The target was an (S)-ureidoglycine aminohydrolase cupin domain-containing protein from Burkholderiaceae.

Target sequence: MIRRYPAALLLASTLLCAGAHAQTLHPVKLSKAELAGPVFQRPGVVKESKDGNHTSDFTSYTSPDKVFQTGVYQSGPVREEIREAPGTPYTEFLYFLSGGVKLTSSDGTVMQVHAGEAVTLPKGWTGVYESSGYTKLYALYDPSAAAPAKPVQ

Starting minibinder: GVEPIEEEVEVESEDELYREAERILEEYRREYGGRITYKPPKRRHDRTYFYIYLDGKWLALFIFYVQ

Predicted complex (target, then binder):
Amino acid sequence: MIRRYPAALLLASTLLCAGAHAQTLHPVKLSKAELAGPVFQRPGVVKESKDGNHTSDFTSYTSPDKVFQTGVYQSGPVREEIREAPGTPYTEFLYFLSGGVKLTSSDGTVMQVHAGEAVTLPKGWTGVYESSGYTKLYALYDPSAAAPAKPVQ
Amino acid sequence: GVEPIEEEVEVESEDELYREAERILEEYRREYGGRITYKPPKRRHDRTYFYIYLDGKWLALFIFYVQ
Repeated sequence: MIRRYPAALLLASTLLCAGAHAQTLHPVKLSKAELAGPVFQRPGVVKESKDGNHTSDFTSYTSPDKVFQTGVYQSGPVREEIREAPGTPYTEFLYFLSGGVKLTSSDGTVMQVHAGEAVTLPKGWTGVYESSGYTKLYALYDPSAAAPAKPVQ
Repeated sequence: GVEPIEEEVEVESEDELYREAERILEEYRREYGGRITYKPPKRRHDRTYFYIYLDGKWLALFIFYVQ
């Protein structure tokens, strides 16, 4: 089923709910030992090879509404130009375990982020994202993901 | 004034993703003709982004999720 949904729908619901037994929520851990490399061998890692670059993405957590996601991502050398509206599609917090990134914002401002440092890329950022390779922890926030898709026809 | 939109699309497979992206593109081409351009769907983490432009100006973003 394919569903598409315009944003900004308010739903007010007052229901007498039958008691449903909620499953116990557990913390999600990325241990130091796993982050040293074995995490990228786990089931569910998405690996891509495009334009001579190899990337690995392990998603450690995705909220049920898909607004919030965390994980660990590894890339070889990359240069991505994000010059056109609407810019980056979500806000992302990045912490670099190794390597780093050079960020050149559309006004020409340059920021270098090294291993052991963090940066937040706000939704809508335009600029150039370039690196000779890195491994990052990430958390992303995409509130537009919470809007339920509306059926088309 | 056409205001740009962002919409989520749930699909059951990667093949369905590309079929739906093509169907969406054809809808926009039917309405606006050759003024439509687009970027190929691009995966970022667990979702895929598909941008459509009108006369080079952003018109729509479709965010695909494969269930």

The structures and binding outcomes described here were all predicted, with no experimental affinity measurements behind them.

Step 1 applied p.His45Leu + p.Trp58Phe to the starting binder. His45, in a loop, had hydrogen-bonded to target Asp57 and Tyr138 and rested against Tyr73 and Leu140, while Trp58, in strand 5, had covered target Ala85 and Pro86. Predicted binding was much weaker, and no reliable complex emerged. Leucine cannot make histidine's hydrogen bonds, a plausible cause, although the smaller ring at position 58 may have contributed.

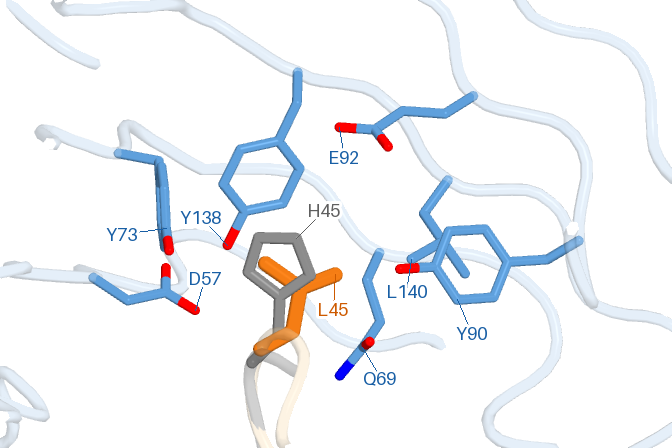
The p.His45Leu site, with the old side chain in gray, the new one in orange and target residues, including Asp57, Tyr73 and Tyr138, in blue. Each close-up shows one of several predicted models, with close polar atoms joined by dashes; the description keeps to bonds found in a majority of the models.

Step 2, p.Glu10Gln + p.Arg47Gln, neutralized two binder charges. Glu10 in strand 1 had formed a salt bridge with target Arg3, and Arg47 in strand 4 had engaged target Asp142 and the Lys66 backbone. The pair was computed to be unfavorable. The binder's placement became uncertain, perhaps because glutamine could sustain neither salt bridge.

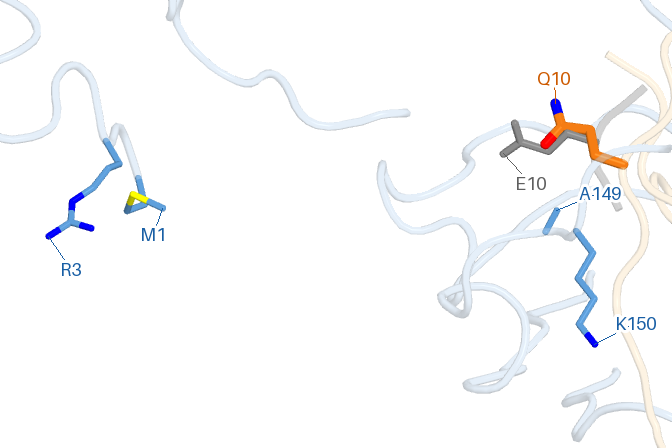
Mutation p.Glu10Gln, with target Arg3, Ala149 and Lys150.

Step 3, p.His45Tyr, enlarged the loop residue that had contacted target Asp57, Tyr73, Tyr138 and Leu140. The modelled interaction got stronger, and this variant became the current lead. Tyr45 kept those neighbors, added packing against target Tyr90, Glu92 and Lys136, and now directed its hydrogen bonds to the latter two. Tyrosine probably suited this pocket because its ring met the aromatic walls while its hydroxyl reached the charged groups.

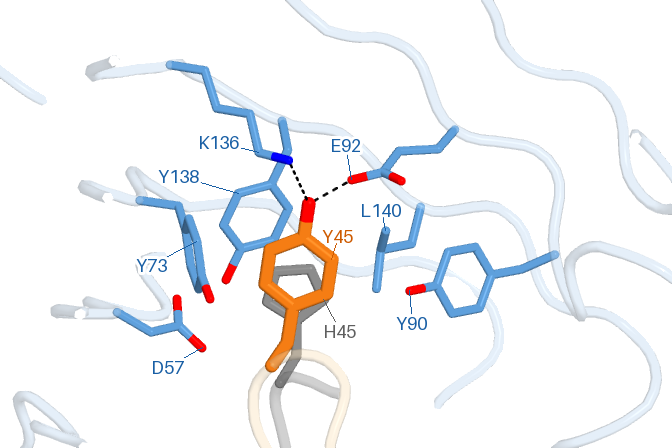
Mutation p.His45Tyr among target Tyr73, Tyr90, Glu92, Lys136 and Tyr138.

In step 4, p.Arg23Gln removed a positive charge in helix 1 that had lain near target Arg4. Predicted binding was essentially unchanged, and the mutation was not kept. Gln23 made no lasting target contact, and any repulsion between the arginines had presumably cost little.

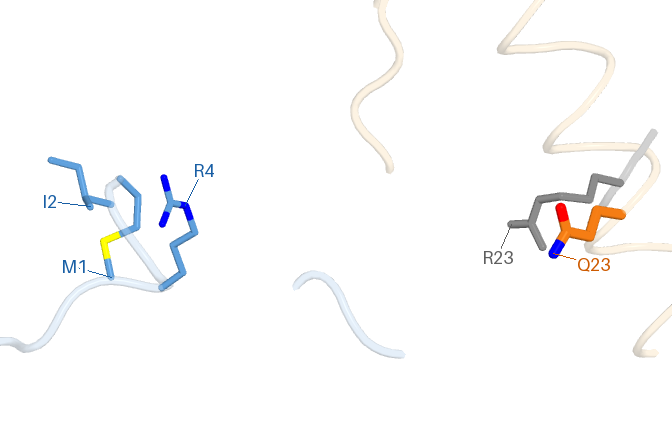
Mutation p.Arg23Gln, with target Met1, Ile2 and Arg4.

Step 5 was p.Tyr45Ile + p.Tyr51Ala. Binder Tyr45 had occupied the pocket, and Tyr51 in strand 4 had leaned on target Pro86. The variant was a far poorer predicted binder, with no dependable bound arrangement. Isoleucine lacks both the ring and the hydroxyl used in the pocket, which likely mattered, but the alanine's effect could not be separated.

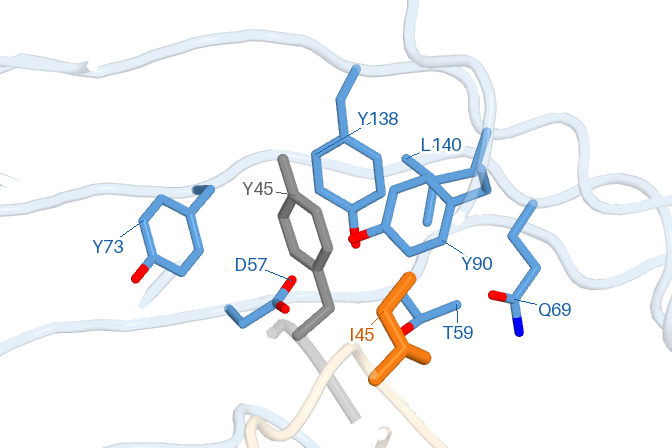
Mutation p.Tyr45Ile, with target Tyr73, Tyr90, Tyr138 and Leu140.

Step 6 introduced p.Glu10Lys + p.Phe62Ile. In the current lead, Glu10 had hydrogen-bonded to target Tyr5, whereas Phe62 in strand 5 had no regular target partner. The pair was computed to be roughly neutral and was set aside. The binder shifted, its Lys10 grazing target Lys66 and its Tyr51 bonding to the target Gly87 backbone. Tolerance of a charge reversal suggested that position 10 was no anchor.

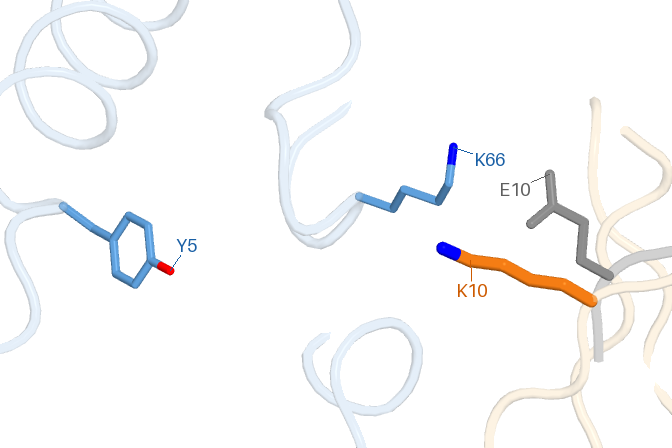
Mutation p.Glu10Lys, with target Tyr5 and Lys66.

Step 7, p.Glu10Leu + p.Arg47Lys, replaced the same partner of target Tyr5 and the arginine that had bonded to target Lys66, Gln69 and Asp142. The modelled interaction held level, so the current lead stayed. The binder moved, and Leu10 made a backbone hydrogen bond with target Lys150. Lys47 lost target Gln69 but retained the other two partners, so a positive charge may have been largely sufficient there.

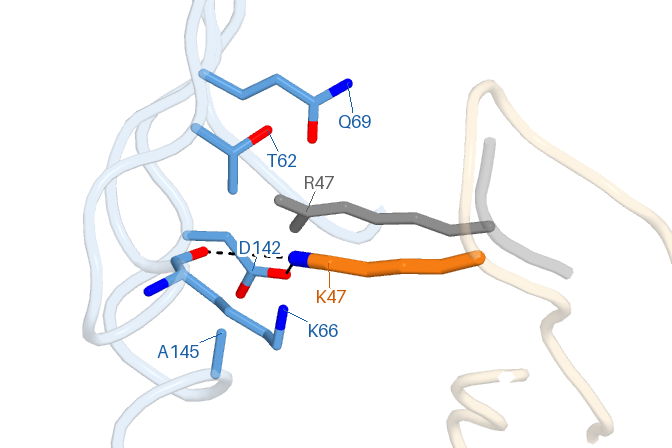
Mutation p.Arg47Lys, with target Lys66, Gln69 and Asp142.

In step 8, p.Tyr65Phe removed the hydroxyl from a strand 5 ring that had lain against target Lys66. This was predicted to improve binding, and it joined Tyr45 in the current lead. Phe65 touched both Lys66 and Ala145 of the target, while binder Glu7 gained contact with target Ala149. The less polar ring may have settled more easily beside the methyl group of Ala145.

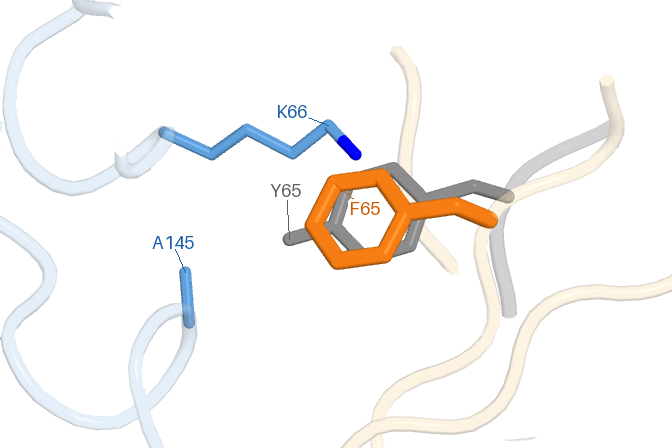
Mutation p.Tyr65Phe, with target Lys66 and Ala145.

Step 9 tested p.Lys42Gly + p.Tyr53Glu. Lys42 in strand 3 had paired with target Glu80, and Tyr53 in strand 4 had hydrogen-bonded to the target Ala85 backbone. Predicted binding was far weaker, and the binder could not be placed with confidence. Both mutations made it more negative beside an acidic stretch of the target, and glycine may also have loosened the strand.

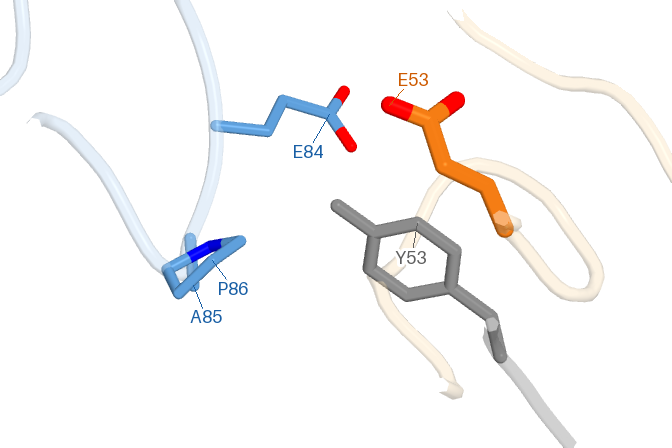
Mutation p.Tyr53Glu, with target Glu84, Ala85 and Pro86.

Step 10, p.Tyr45Phe, deleted only the hydroxyl that had bonded to target Glu92 and Lys136. The change was computed to be strongly unfavorable. Phe45 still met target Tyr90, Tyr138 and Leu140, but both hydrogen bonds and the Tyr73 contact were gone. A ring alone apparently left the pocket's charged groups unsatisfied, so the same substitution had opposite predicted effects at positions 45 and 65.

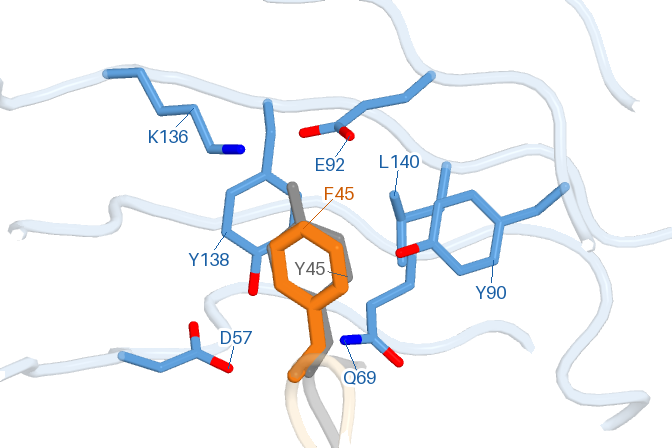
Mutation p.Tyr45Phe, with target Tyr90, Glu92, Lys136 and Tyr138.

In step 11, p.Glu16Asp shortened a helix 1 residue with no persistent target contact in the current lead. Predicted binding stayed about the same, and glutamate was retained. Asp16 also found no partner, as might be expected for a conservative change outside the main interface.

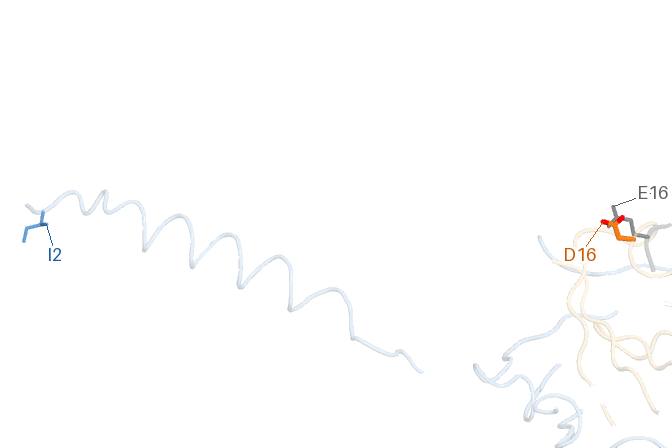
Mutation p.Glu16Asp, with target Ile2.

Step 12 combined p.Tyr45Asn + p.Tyr49Val. Besides the pocket tyrosine, this replaced a strand 4 ring that had rested on target Pro89 and Tyr90 and hydrogen-bonded to Asp142. The modelled interaction got much weaker, leaving no trustworthy complex. The shorter side chains probably could not span the same contacts, though each one's share of the loss was unknown.

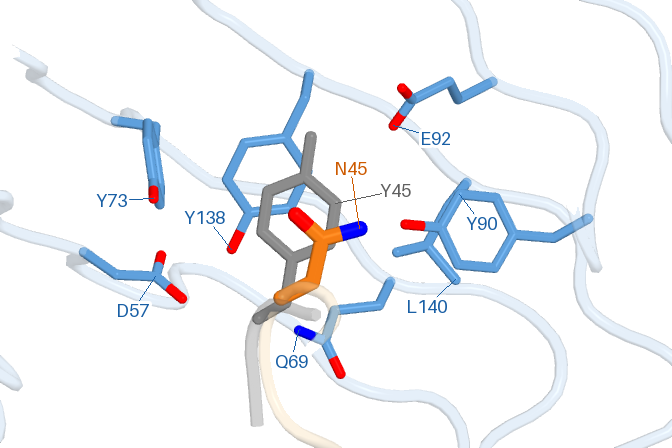
Mutation p.Tyr45Asn overlaid on the earlier design's pose, with target Tyr90, Glu92 and Tyr138.

Step 13, p.Glu6Gln + p.Glu16Gln, turned two acids into amides. Glu6 in strand 1 had touched and hydrogen-bonded to target Ser144, while Glu16 had no stable partner. The result was a poorer predicted binder. Gln6 preserved the Ser144 contacts, but binder Glu7 and Phe65 parted from target Ala149 and Ala145, respectively. Contacts at the mutated positions did not explain the decline, although the lost negative charge may have mattered.

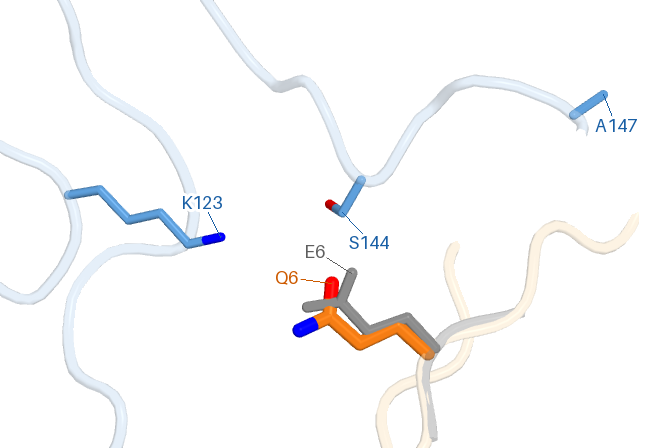
Mutation p.Glu6Gln, with target Lys123, Ser144 and Ala147.

In step 14, p.Tyr45Ala left a methyl group where the ring had sat among target Tyr73, Tyr90, Tyr138 and Leu140. It was predicted to impair binding severely. No convincing bound structure remained, suggesting that the rest of the interface depended on this pocket being filled.

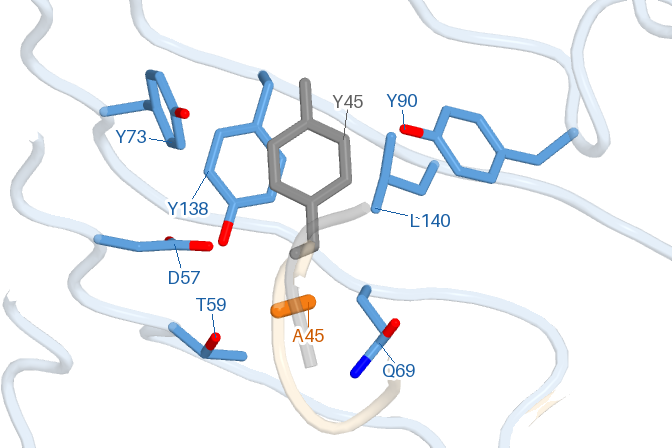
Mutation p.Tyr45Ala, with target Tyr73, Tyr90, Tyr138 and Leu140.

Step 15 was p.Glu10Phe + p.Lys39Leu. In the current lead, Glu10 had formed a salt bridge with target Lys66, and the loop residue Lys39 another with target Glu84. The pair was computed to be highly unfavorable, and the binding geometry was unresolved. Since position 10 had accepted lysine and leucine in other pairs, losing Lys39 was a plausible cause, though the bulky phenylalanine could not be excluded.

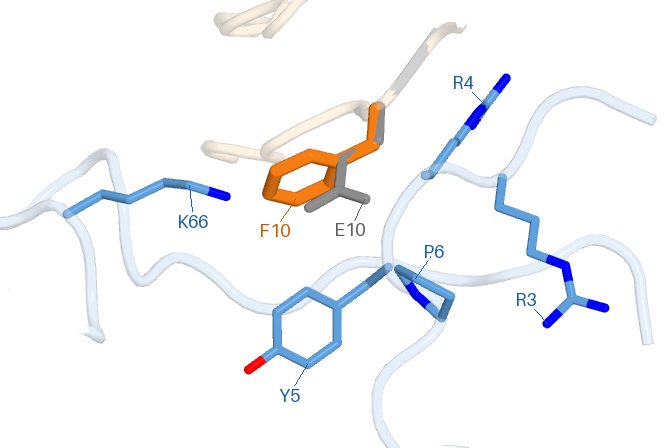
Mutation p.Glu10Phe overlaid on the earlier design's pose, with target Arg3, Tyr5 and Lys66.

Step 16, p.Arg44Glu, reversed the charge of a strand 3 residue that had paired with target Glu80 and lain along Pro89 and Tyr90. Predicted binding was much weaker, with no well-defined complex. An attraction to Glu80 had most likely become a repulsion.

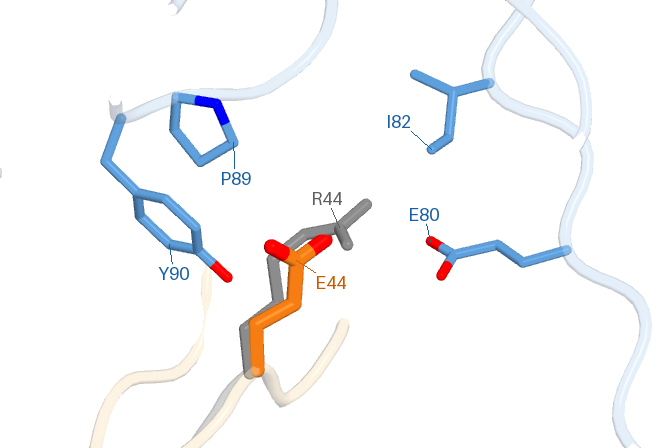
Mutation p.Arg44Glu overlaid on the earlier design's pose, with target Glu80, Pro89 and Tyr90.

In step 17, p.Tyr51Thr replaced the strand 4 ring resting on target Pro86. The variant was a better predicted binder and became the current lead. Thr51 only brushed Pro86, while binder Trp58 gained packing against target Ala85. A smaller side chain may have let the neighboring surface fit this target loop more closely.

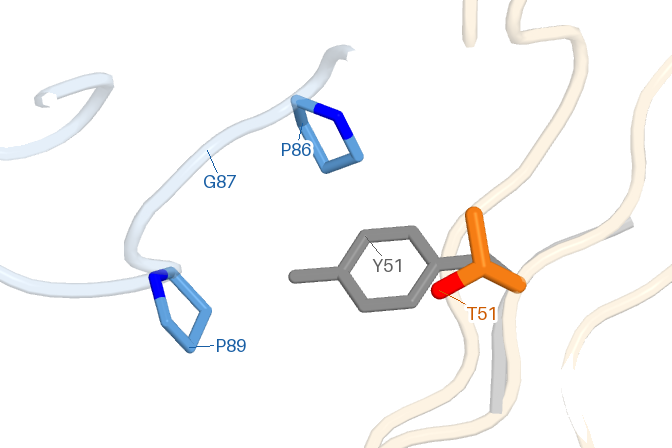
Mutation p.Tyr51Thr, with target Pro86, Gly87 and Pro89.

Step 18, p.Thr51Leu + p.Phe65Asn, changed that light contact with target Pro86 and the ring beside target Lys66 and Ala145. The modelled interaction got stronger, and both mutations entered the current lead. Leu51 nestled against Pro86, and Asn65 kept the Lys66 contact while hydrogen-bonding to the Ala145 backbone. Binder Arg47 and Ile63 also reached Ala145. Either the nonpolar packing or the new hydrogen bond could have accounted for the gain.

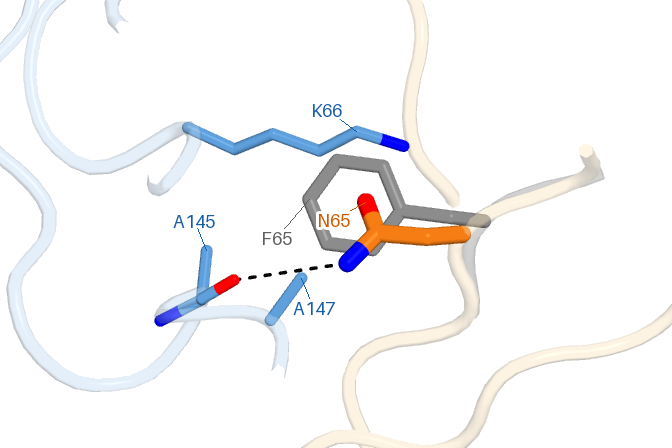
Mutation p.Phe65Asn, with target Lys66, Ala145 and Ala147.

Step 19, p.Tyr45Lys, put a flexible cation in place of the pocket residue bonded to target Glu92 and Lys136. This was predicted to impair binding greatly. Lys45 formed a salt bridge with target Asp57 and hydrogen bonds to Thr59 and Tyr138, but the binder shifted, and its Glu6 and Ile63 lost target Ser144. The new polar contacts apparently could not replace the tyrosine's fit.

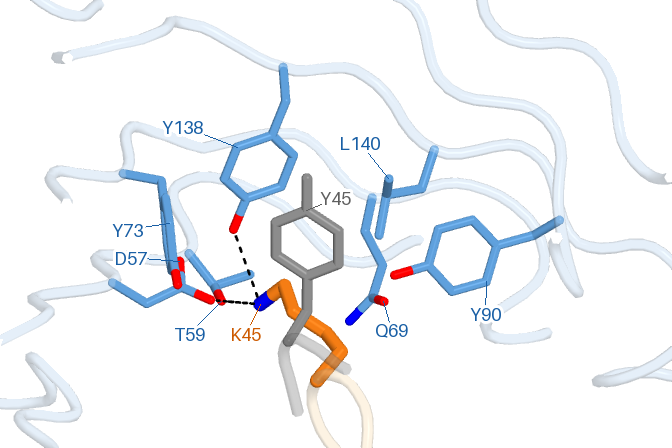
Mutation p.Tyr45Lys, with target Asp57, Thr59 and Tyr138.

The best design overall came from step 18. It differed from the start by p.His45Tyr + p.Tyr51Leu + p.Tyr65Asn and was a far better predicted binder, with a confidently modelled interface.

Final sequence: GVEPIEEEVEVESEDELYREAERILEEYRREYGGRITYKPPKRRYDRTYFLIYLDGKWLALFIFNVQ

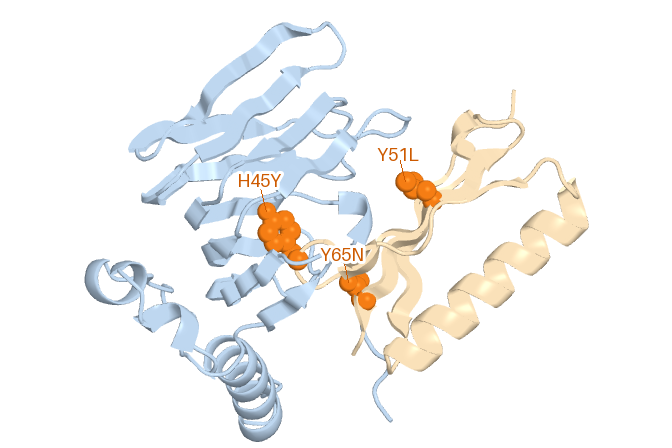
The whole final complex, with the target in pale blue, the binder in pale orange and the side chains differing from the start as orange spheres.

Above all, the predictions favored tyrosine at binder position 45, with its ring among target Tyr73, Tyr90, Tyr138 and Leu140 and its hydroxyl bonded to Glu92 and Lys136. Histidine was less favorable, and phenylalanine, alanine and lysine were much less so. They also favored positive side chains facing target Glu80 and Glu84. That evidence was clearest for binder Arg44, since Lys39 and Lys42 were changed only alongside other residues. Paired mutations likewise gave tentative support to Glu6, Tyr49 and either arginine or lysine at binder position 47.

Around this core, the models preferred something smaller than tyrosine at position 51, where leucine shared target Pro86 with binder Trp58. At position 65, they favored a residue that reached target Ala145 as well as Lys66, as phenylalanine and asparagine did. The changes to avoid, on these predictions, were stripping the ring or hydroxyl from position 45 and placing negative charge opposite the target's acidic patch.